Student: The target is an ABM domain-containing protein from Actinomycetes: MFIFIDRMTVTGDLADYQRIIGRISEHMAAQPGFRTHRLYRNSKNPLEYVEIAEWENADLHKQATGQPGFREPLGELLKHATVEFATYEQVSGHDAAEVTR

The starting nanobody, numbered sequentially along its chain, is: QVQLVESGGGMVQPGGSLRLSCAASGFTIKDYFLSWVRRAPGKGPEWVSTIFEDGDVINYADSVKGRFTISRDNAKNTLYLQMNSLKPEDTALYYCAAHNYSLGESHWGQGTQVTVSS

Backbone model:
């Protein structure tokens, strides 16, 4: 499991940032090897966002980031936000027990 | 030790030109997309331009389009920004950045000052 985490600070119009990151997320969600994506906003700073994405492996993530459908909206994203990212491997995890009636 | 060091800043009159350099050490830039970002006095960061690892230029900020040219020289491990027809509004601290999505690496320089005034 390949984990990508990107901390972004919005520097342009917030509505444009949200639209652009949504375009990127839709494209990436259609790519081979995509698993999950979550976008979080800092609860005390509405200009700071963290993206957490899970992929099958690094090679499929690399292939996805090399496509025009990622590279083109990335140019628009960079006009509206700074990026600071790293990759991770899952060490452990727990899910809450499912609650049913 | 990974480092990006900007140089080439200085004072220039309106209409003048400057060429900024960003030298990388501790890594090779060939697999990184590279950006220039500037911060004017009292303002937040403003993206200027980005160049992909294959030399394809994503775009320029509207305020600099037609006046600035981004380029890279992988053999010298260096990013450039040619700035022509400089205006007082171009006064800022100019930073370079290098990013690689596959390696999960983001690197930033400390900036070089550009001042455009009469």
């Amino acid at each position: 499991m390949f984990i990508f985490i990107d901390r972004m600070t919005v520097t342009g119009d917030l509505a444009d940032y949200q639209r652009i990151i949504g375009r990127i997320s839709e494209h990436m969600a259609a790519q081979p090897g995509f698993r999950t994506h979550r976008l979080y906003r800092n609860s005390k700073n509405p200009l700071e966002y963290v993206e957490i994405a899970e992929w099958e492996n690094a090679d499929l993530h690399k292939q996805a980031t090399g496509q025009p459908g990622f590279r083109e909206p990335l140019g628009e994203l960079l006009k509206h936000a700074t990026v600071e990212f790293a990759t991770y491997e899952q060490v452990s995890g727990h899910d809450a027990a499912e609650v049913t009636r | 030790q990974v480092q990006l060091v900007e140089s080439g800043g200085g004072m220039v009159q309106p209409g003048g030109s400057l060429r900024l350099s960003c030298a990388a050490s501790g890594f090779t830039i060939k697999d990184y997309f590279l950006s220039w970002v500037r911060r004017a006095p009292g303002k937040g960061p403003e993206w200027v331009s980005t160049i992909f690892e294959d030399g394809d230029v994503i775009n320029y900020a509207d305020s600099v389009k037609g006046r600035f040219t981004i380029s890279r020289d992988n053999a010298k491990n260096t990013l450039y920004l040619q700035m022509n027809s400089l205006k007082p509004e171009d006064t800022a601290l100019y930073y370079c950045a290098a990013h690689n999505y596959s390696l999960g690496e983001s690197h930033w320089g400390q900036g070089t000052q550009v001042t455009v005034s009469s």

Tutor: Every structure here is computed, so each binding effect is a prediction rather than a measurement.

Student: Does the L103D variant lose affinity for the target?

Tutor: No, it gains predicted affinity and becomes the current lead. Leucine and aspartate at this CDR3 position both only graze target Thr87, so their own contacts don't explain the gain. The loop may settle differently: binder Gly104 gains a backbone hydrogen bond with target Ala86, binder Trp108 bonds to target Glu84, and binder Phe33 meets target Phe85.

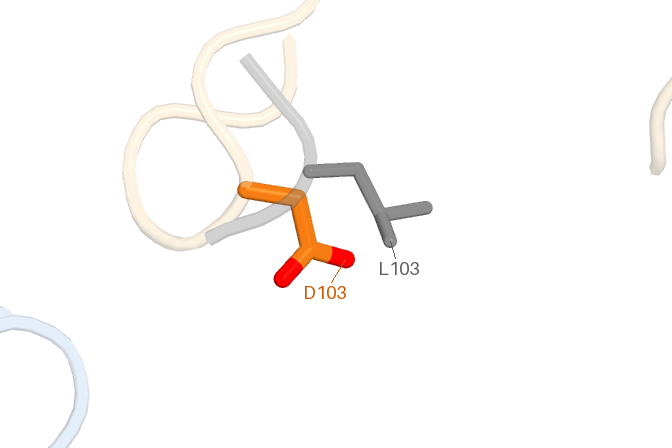
L103D is shown with the old side chain gray and the new orange; target residues, blue in other close-ups, are too distant to appear. Each close-up shows one of several predicted models, with close polar atoms joined by dashes; a bond that most other predictions lack is treated as absent in the text.

Student: What do F52V and S106D together do to affinity?

Tutor: They sharply reduce predicted affinity. In the lead, CDR2 Phe52 rests against target Arg71, while CDR3 Ser106 touches target Glu84 and hydrogen-bonds to the backbone of target Phe85. The variant cannot be placed reliably, so its contacts are unknown.

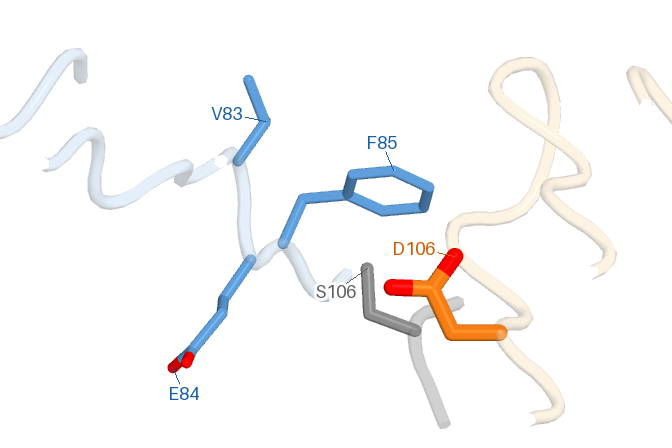
S106D is shown with target Val83, Glu84 and Phe85.

Student: Imagine the lead with only I58A and S106G changed. How does its affinity compare?

Tutor: It is predicted to be lower. In CDR2, Ala58 hardly reaches target Gly75, where isoleucine packs, and binder Gly106 loses serine's hold on the target strand. Binder Phe33 and Thr50 also leave target Leu78. A new salt bridge from binder Asp62 to target Lys79 apparently cannot compensate.

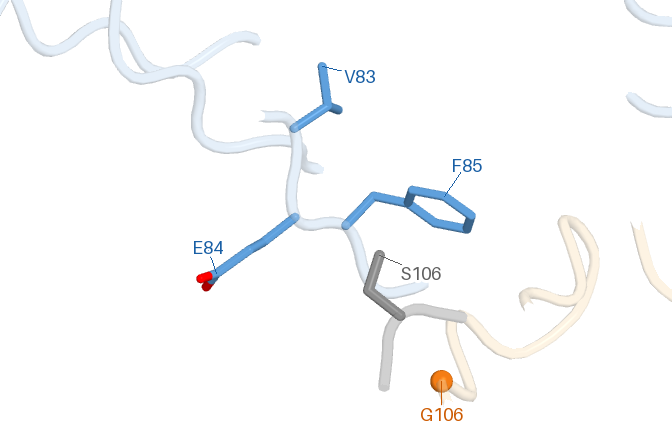
S106G is shown with target Val83, Glu84 and Phe85.

Student: Does S106G alone lose affinity?

Tutor: Yes, predicted affinity is lost. Glycine has no hydroxyl and makes no steady contact here, and the contacts that arrive with L103D disappear too. This suggests that serine holds the surrounding loop against the target strand.

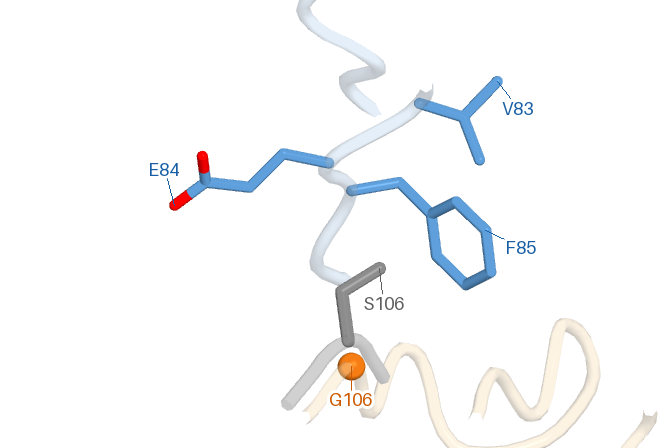
S106G is shown beside target Val83, Glu84 and Phe85.

Student: What do G104A and S106T do?

Tutor: They greatly reduce modelled affinity. Binder Ala104 loses glycine's backbone bond with target Ala86, and binder Thr106 only brushes target Glu84 and Phe85 despite keeping a hydroxyl. Each mutation adds a methyl group, and either could crowd this close approach to the strand.

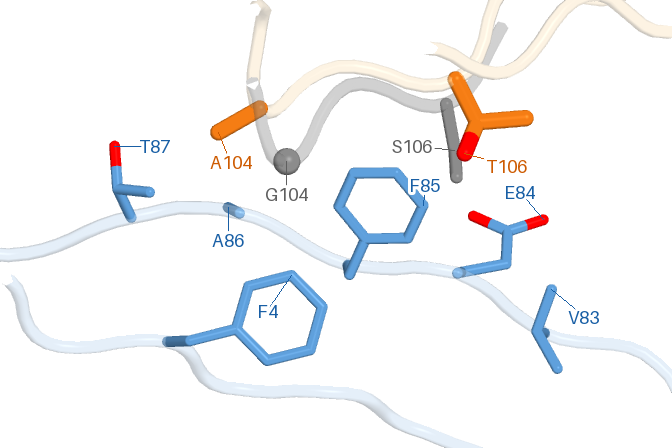
G104A and S106T are shown with target Phe4 and Val83 through Thr87.

Student: Suppose the lead carries S102M and S106P. How does it compare?

Tutor: Its expected affinity is much lower. In CDR3, Met102 trades serine's contact with target Lys62 for contacts with target Ala58 and Thr87. Binder Pro106, lacking both a hydroxyl and a backbone NH, loses the bond to target Phe85. The loop seems to shift, though either mutation could be responsible.

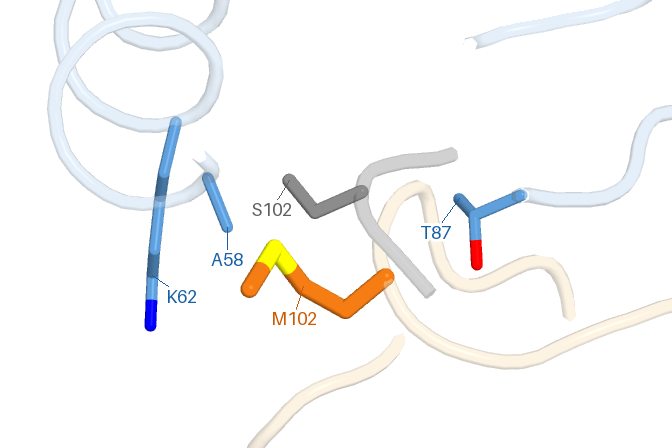
S102M is shown with target Ala58, Lys62 and Thr87, with the old binder laid onto the new pose.

Student: Does the T50W and N59Q variant lose affinity?

Tutor: Yes, the predicted loss is large. In CDR2, Trp50 keeps threonine's contact with target Leu78 and adds Gly75, while Gln59 largely loses asparagine's contact with target Lys79. The bulky indole may push the binder out of position, since binder Gly104 also loses its backbone bond.

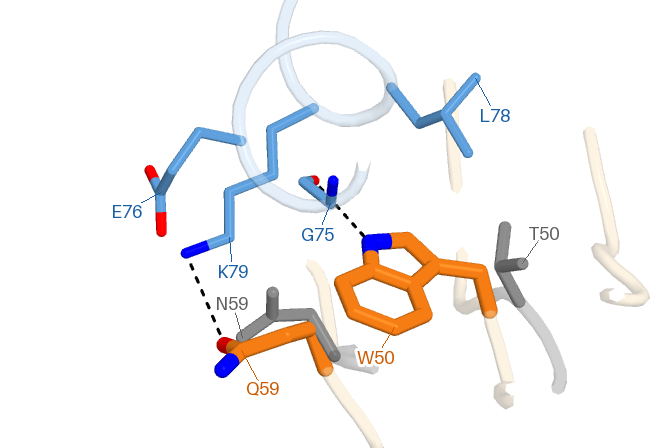
T50W and N59Q are shown with target Gly75, Glu76, Leu78 and Lys79.

Student: What do F52L and N100D do to affinity?

Tutor: They cut predicted affinity steeply. Binder Leu52 scarcely reaches target Arg71, where phenylalanine offers a flat face to arginine. CDR3 position 100 only skims target Phe85 before and after, so its contacts reveal no cost of the new charge.

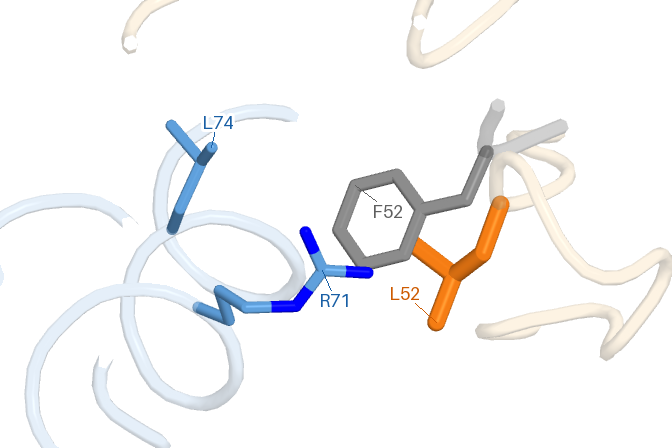
F52L is shown with target Arg71 and Leu74.

Student: Imagine changing only F33I and S102D. How does affinity compare?

Tutor: It is predicted to be much higher, and both mutations join the current lead. In CDR1, Ile33 keeps phenylalanine's contact with target Leu74 but gives up Leu78 and Phe85. Binder Asp102 stays against target Lys62, a suitable neighbour for its negative charge, and gains a hydrogen bond to target Thr65.

The binder seems to reseat: framework Val37 and Pro45 reach target Thr82 and Thr9, and binder Phe52 moves from target Arg71 to Gly75. Neither mutation can be credited alone.

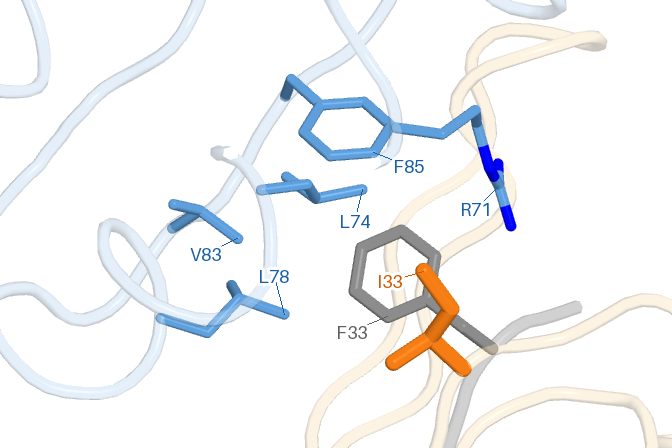
F33I is shown with target Arg71, Leu74, Leu78, Val83 and Phe85.

Student: Does the D102V and S106F variant lose affinity?

Tutor: Yes, computed affinity falls heavily. Binder Val102 still touches target Lys62 but cannot bond to Thr65. Binder Phe106 lies against target Glu84 and Phe85 without serine's hydrogen bond. Nonpolar packing appears a poor substitute for these polar contacts.

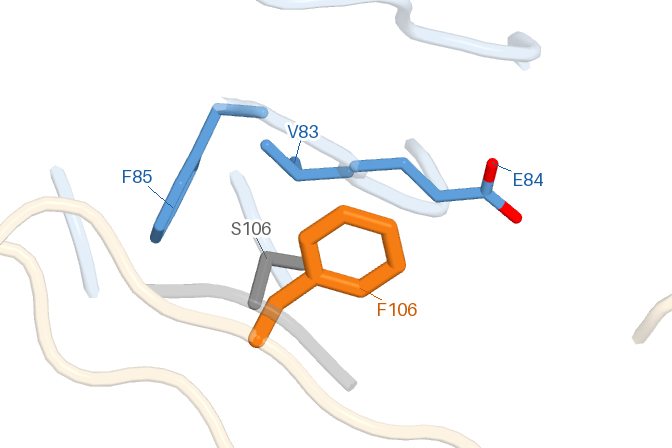
S106F is shown with target Val83, Glu84 and Phe85.

Student: What do D102S and S106Q do?

Tutor: They strongly reduce predicted affinity. Yet binder Ser102 keeps the contacts with target Lys62 and Thr65, and binder Gln106 bonds to the target backbone at Val83 as well as Phe85. Framework Trp108 loses its hold on target Val83 and Glu84, so the longer glutamine may displace it. The lost charge at 102 could also matter.

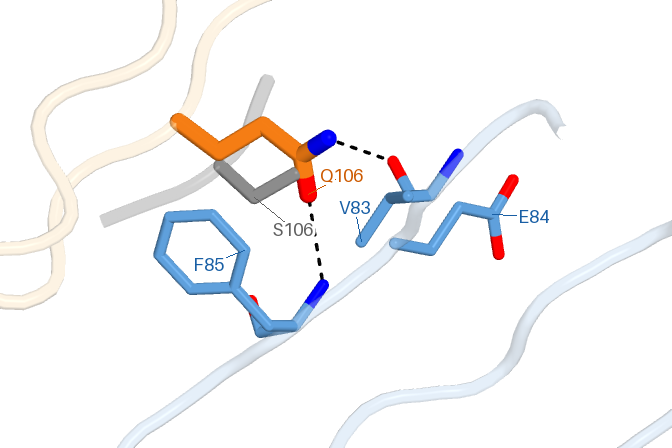
S106Q is shown with target Val83, Glu84 and Phe85.

Student: Picture the lead with Y101I and E105I. How does it compare?

Tutor: Its modelled affinity is far lower. CDR3 Tyr101 sits among target Phe4, Thr65, Phe70, Leu74 and Phe85. Isoleucine no longer reaches Phe4 and may fill this aromatic pocket less well than a ring. Binder position 105 stays at the fringe of target Phe85, so its part is unclear.

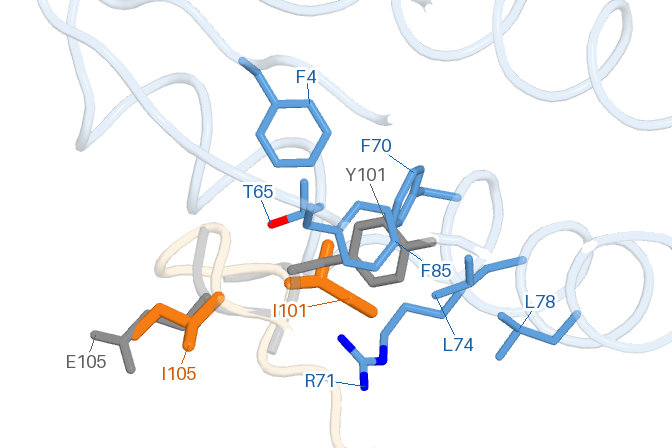
Y101I and E105I are shown with target residues including Phe4, Thr65, Phe70, Leu74 and Phe85.

Student: Does the D103P variant lose affinity?

Tutor: No, predicted affinity is roughly preserved, and the lead keeps Asp103. That aspartate by now forms a salt bridge with target Lys62, whereas proline only brushes the target. Binder Asp102 takes over the bridge while losing its bond to target Thr65, which may explain the even result.

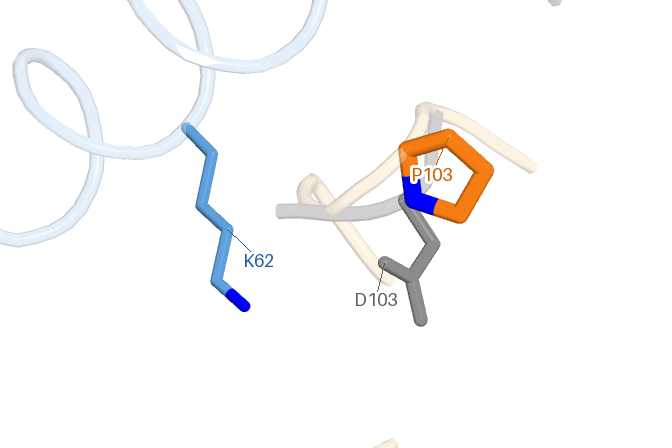
D103P is shown with target Lys62.

Student: What do H99L and Y101F do to affinity?

Tutor: They raise predicted affinity, and both enter the current lead. CDR3 Leu99 keeps histidine's contacts with target Val83 and Phe85 and adds Leu78. Binder Phe101 retains target Phe70, Leu74 and Phe85 but releases Phe4 and Thr65, so reaching Phe4 seems dispensable. Less polar side chains plausibly suit this hydrophobic patch, though the step doesn't separate their effects.

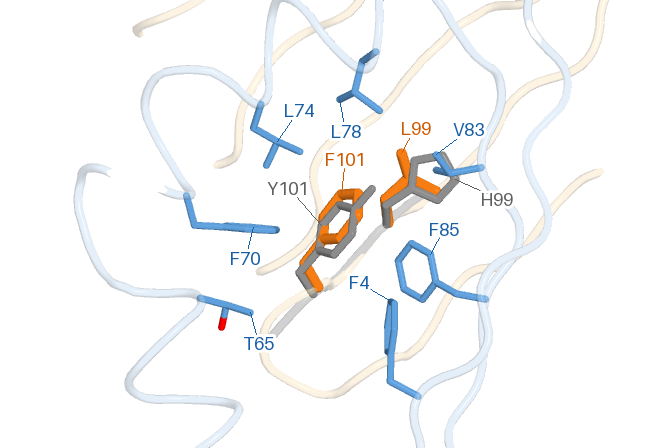
H99L and Y101F are shown with target residues including Phe70, Leu74, Leu78, Val83 and Phe85.

Student: Imagine this lead with D102T and S106V. How does it compare?

Tutor: Expected affinity is much lower. Binder Thr102 keeps aspartate's contacts but lacks its charge, and binder Asp103 loses its bridge to target Lys62. Binder Val106 touches the strand without bonding to target Phe85. Either polar loss could contribute.

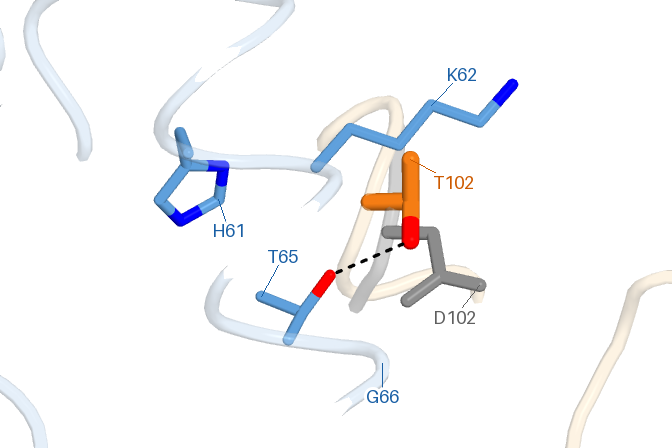
D102T is shown with target His61, Lys62, Thr65 and Gly66.

Student: Does the D103Y and S106Y variant lose affinity?

Tutor: Yes, a large loss is predicted. Binder Tyr103 replaces the salt bridge to target Lys62 with a hydrogen bond and packing, while binder Tyr106 loses the bond to target Phe85. Binder Ile33, Val37 and Pro45 also shed contacts, suggesting that the added bulk unseats the binder.

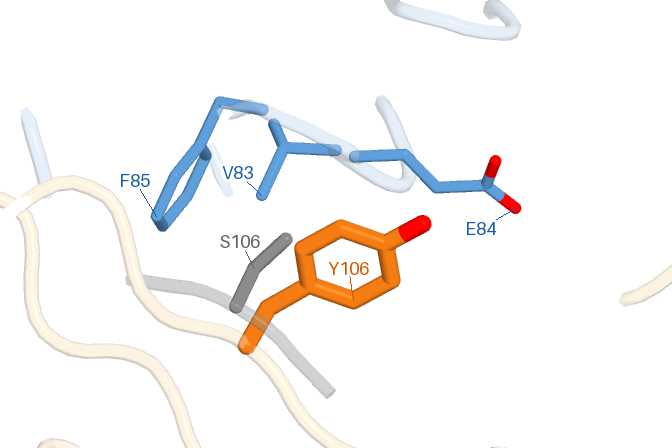
S106Y is shown with target Val83, Glu84 and Phe85.

Student: What does S106Y do when paired with N100V?

Tutor: The pair greatly reduces computed affinity. Binder Val100, like asparagine, hardly meets target Phe85. Binder Tyr106 spreads over target Val83, Glu84 and Phe85 without serine's bond, and the same Ile33, Val37 and Pro45 contacts vanish. That repetition points toward the tyrosine without isolating it.

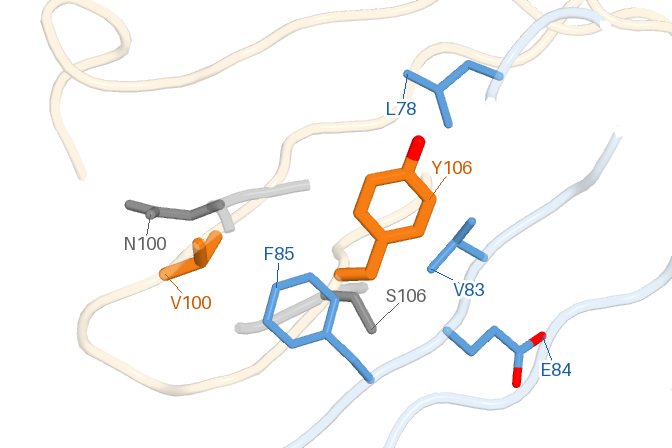
N100V and S106Y are shown with target Leu78, Val83, Glu84 and Phe85.

Student: Suppose only F52N and F101S change. How does affinity compare?

Tutor: It is predicted to be far lower. In the lead, binder Phe52 covers target Gly75, and binder Phe101 nestles among target Phe70, Leu74 and Phe85. Small polar replacements probably forfeit that packing, but no dependable bound arrangement emerges to confirm it.

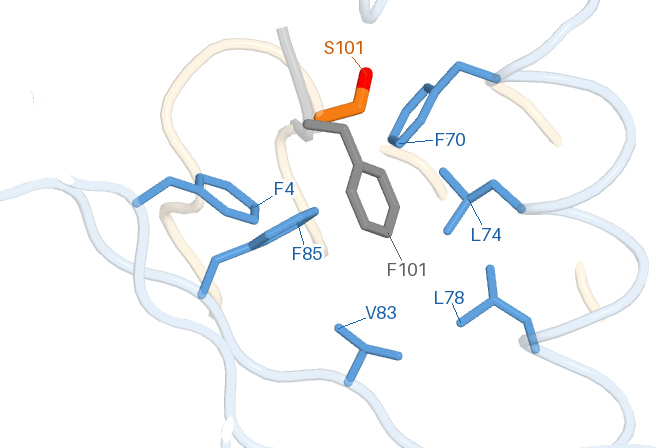
F101S is shown with target residues including Phe4, Phe70, Leu74 and Phe85.

Student: Which design comes out best overall?

Tutor: The one carrying F33I, H99L, Y101F, S102D and L103D. It has a confidently modelled interface and far better predicted binding than the start: QVQLVESGGGMVQPGGSLRLSCAASGFTIKDYILSWVRRAPGKGPEWVSTIFEDGDVINYADSVKGRFTISRDNAKNTLYLQMNSLKPEDTALYYCAALNFDDGESHWGQGTQVTVSS

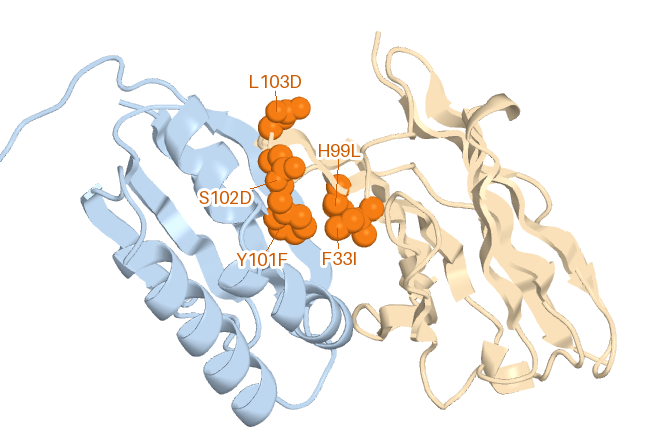
The whole final complex is shown with the target pale blue, the binder pale orange and the changed side chains as orange spheres.

Student: So what does this target want from a binder?

Tutor: The predictions favor hydrophobic side chains against target Phe70, Leu74, Leu78, Val83 and Phe85, supplied by binder Ile33, Leu99 and an aromatic ring at 101. Binder Trp47 and Phe52 cover the adjoining helix surface, and binder Glu53 pairs with target Arg71. Near target Lys62 they favor negative charge, from binder Asp102 and Asp103, although 103 tolerates proline.

Along the target strand from Thr82 to Ala86, they favor a close fit, with small Gly104 and hydrogen-bonding Ser106 beside the binder's framework Trp108. Every variant replacing Ser106 fares worse, though only glycine is tried alone. With the caution that paired mutations share the blame, the predictions argue against enlarging binder positions 50, 104 or 106, removing the charge at 102, or giving up the rings at 52 and 101.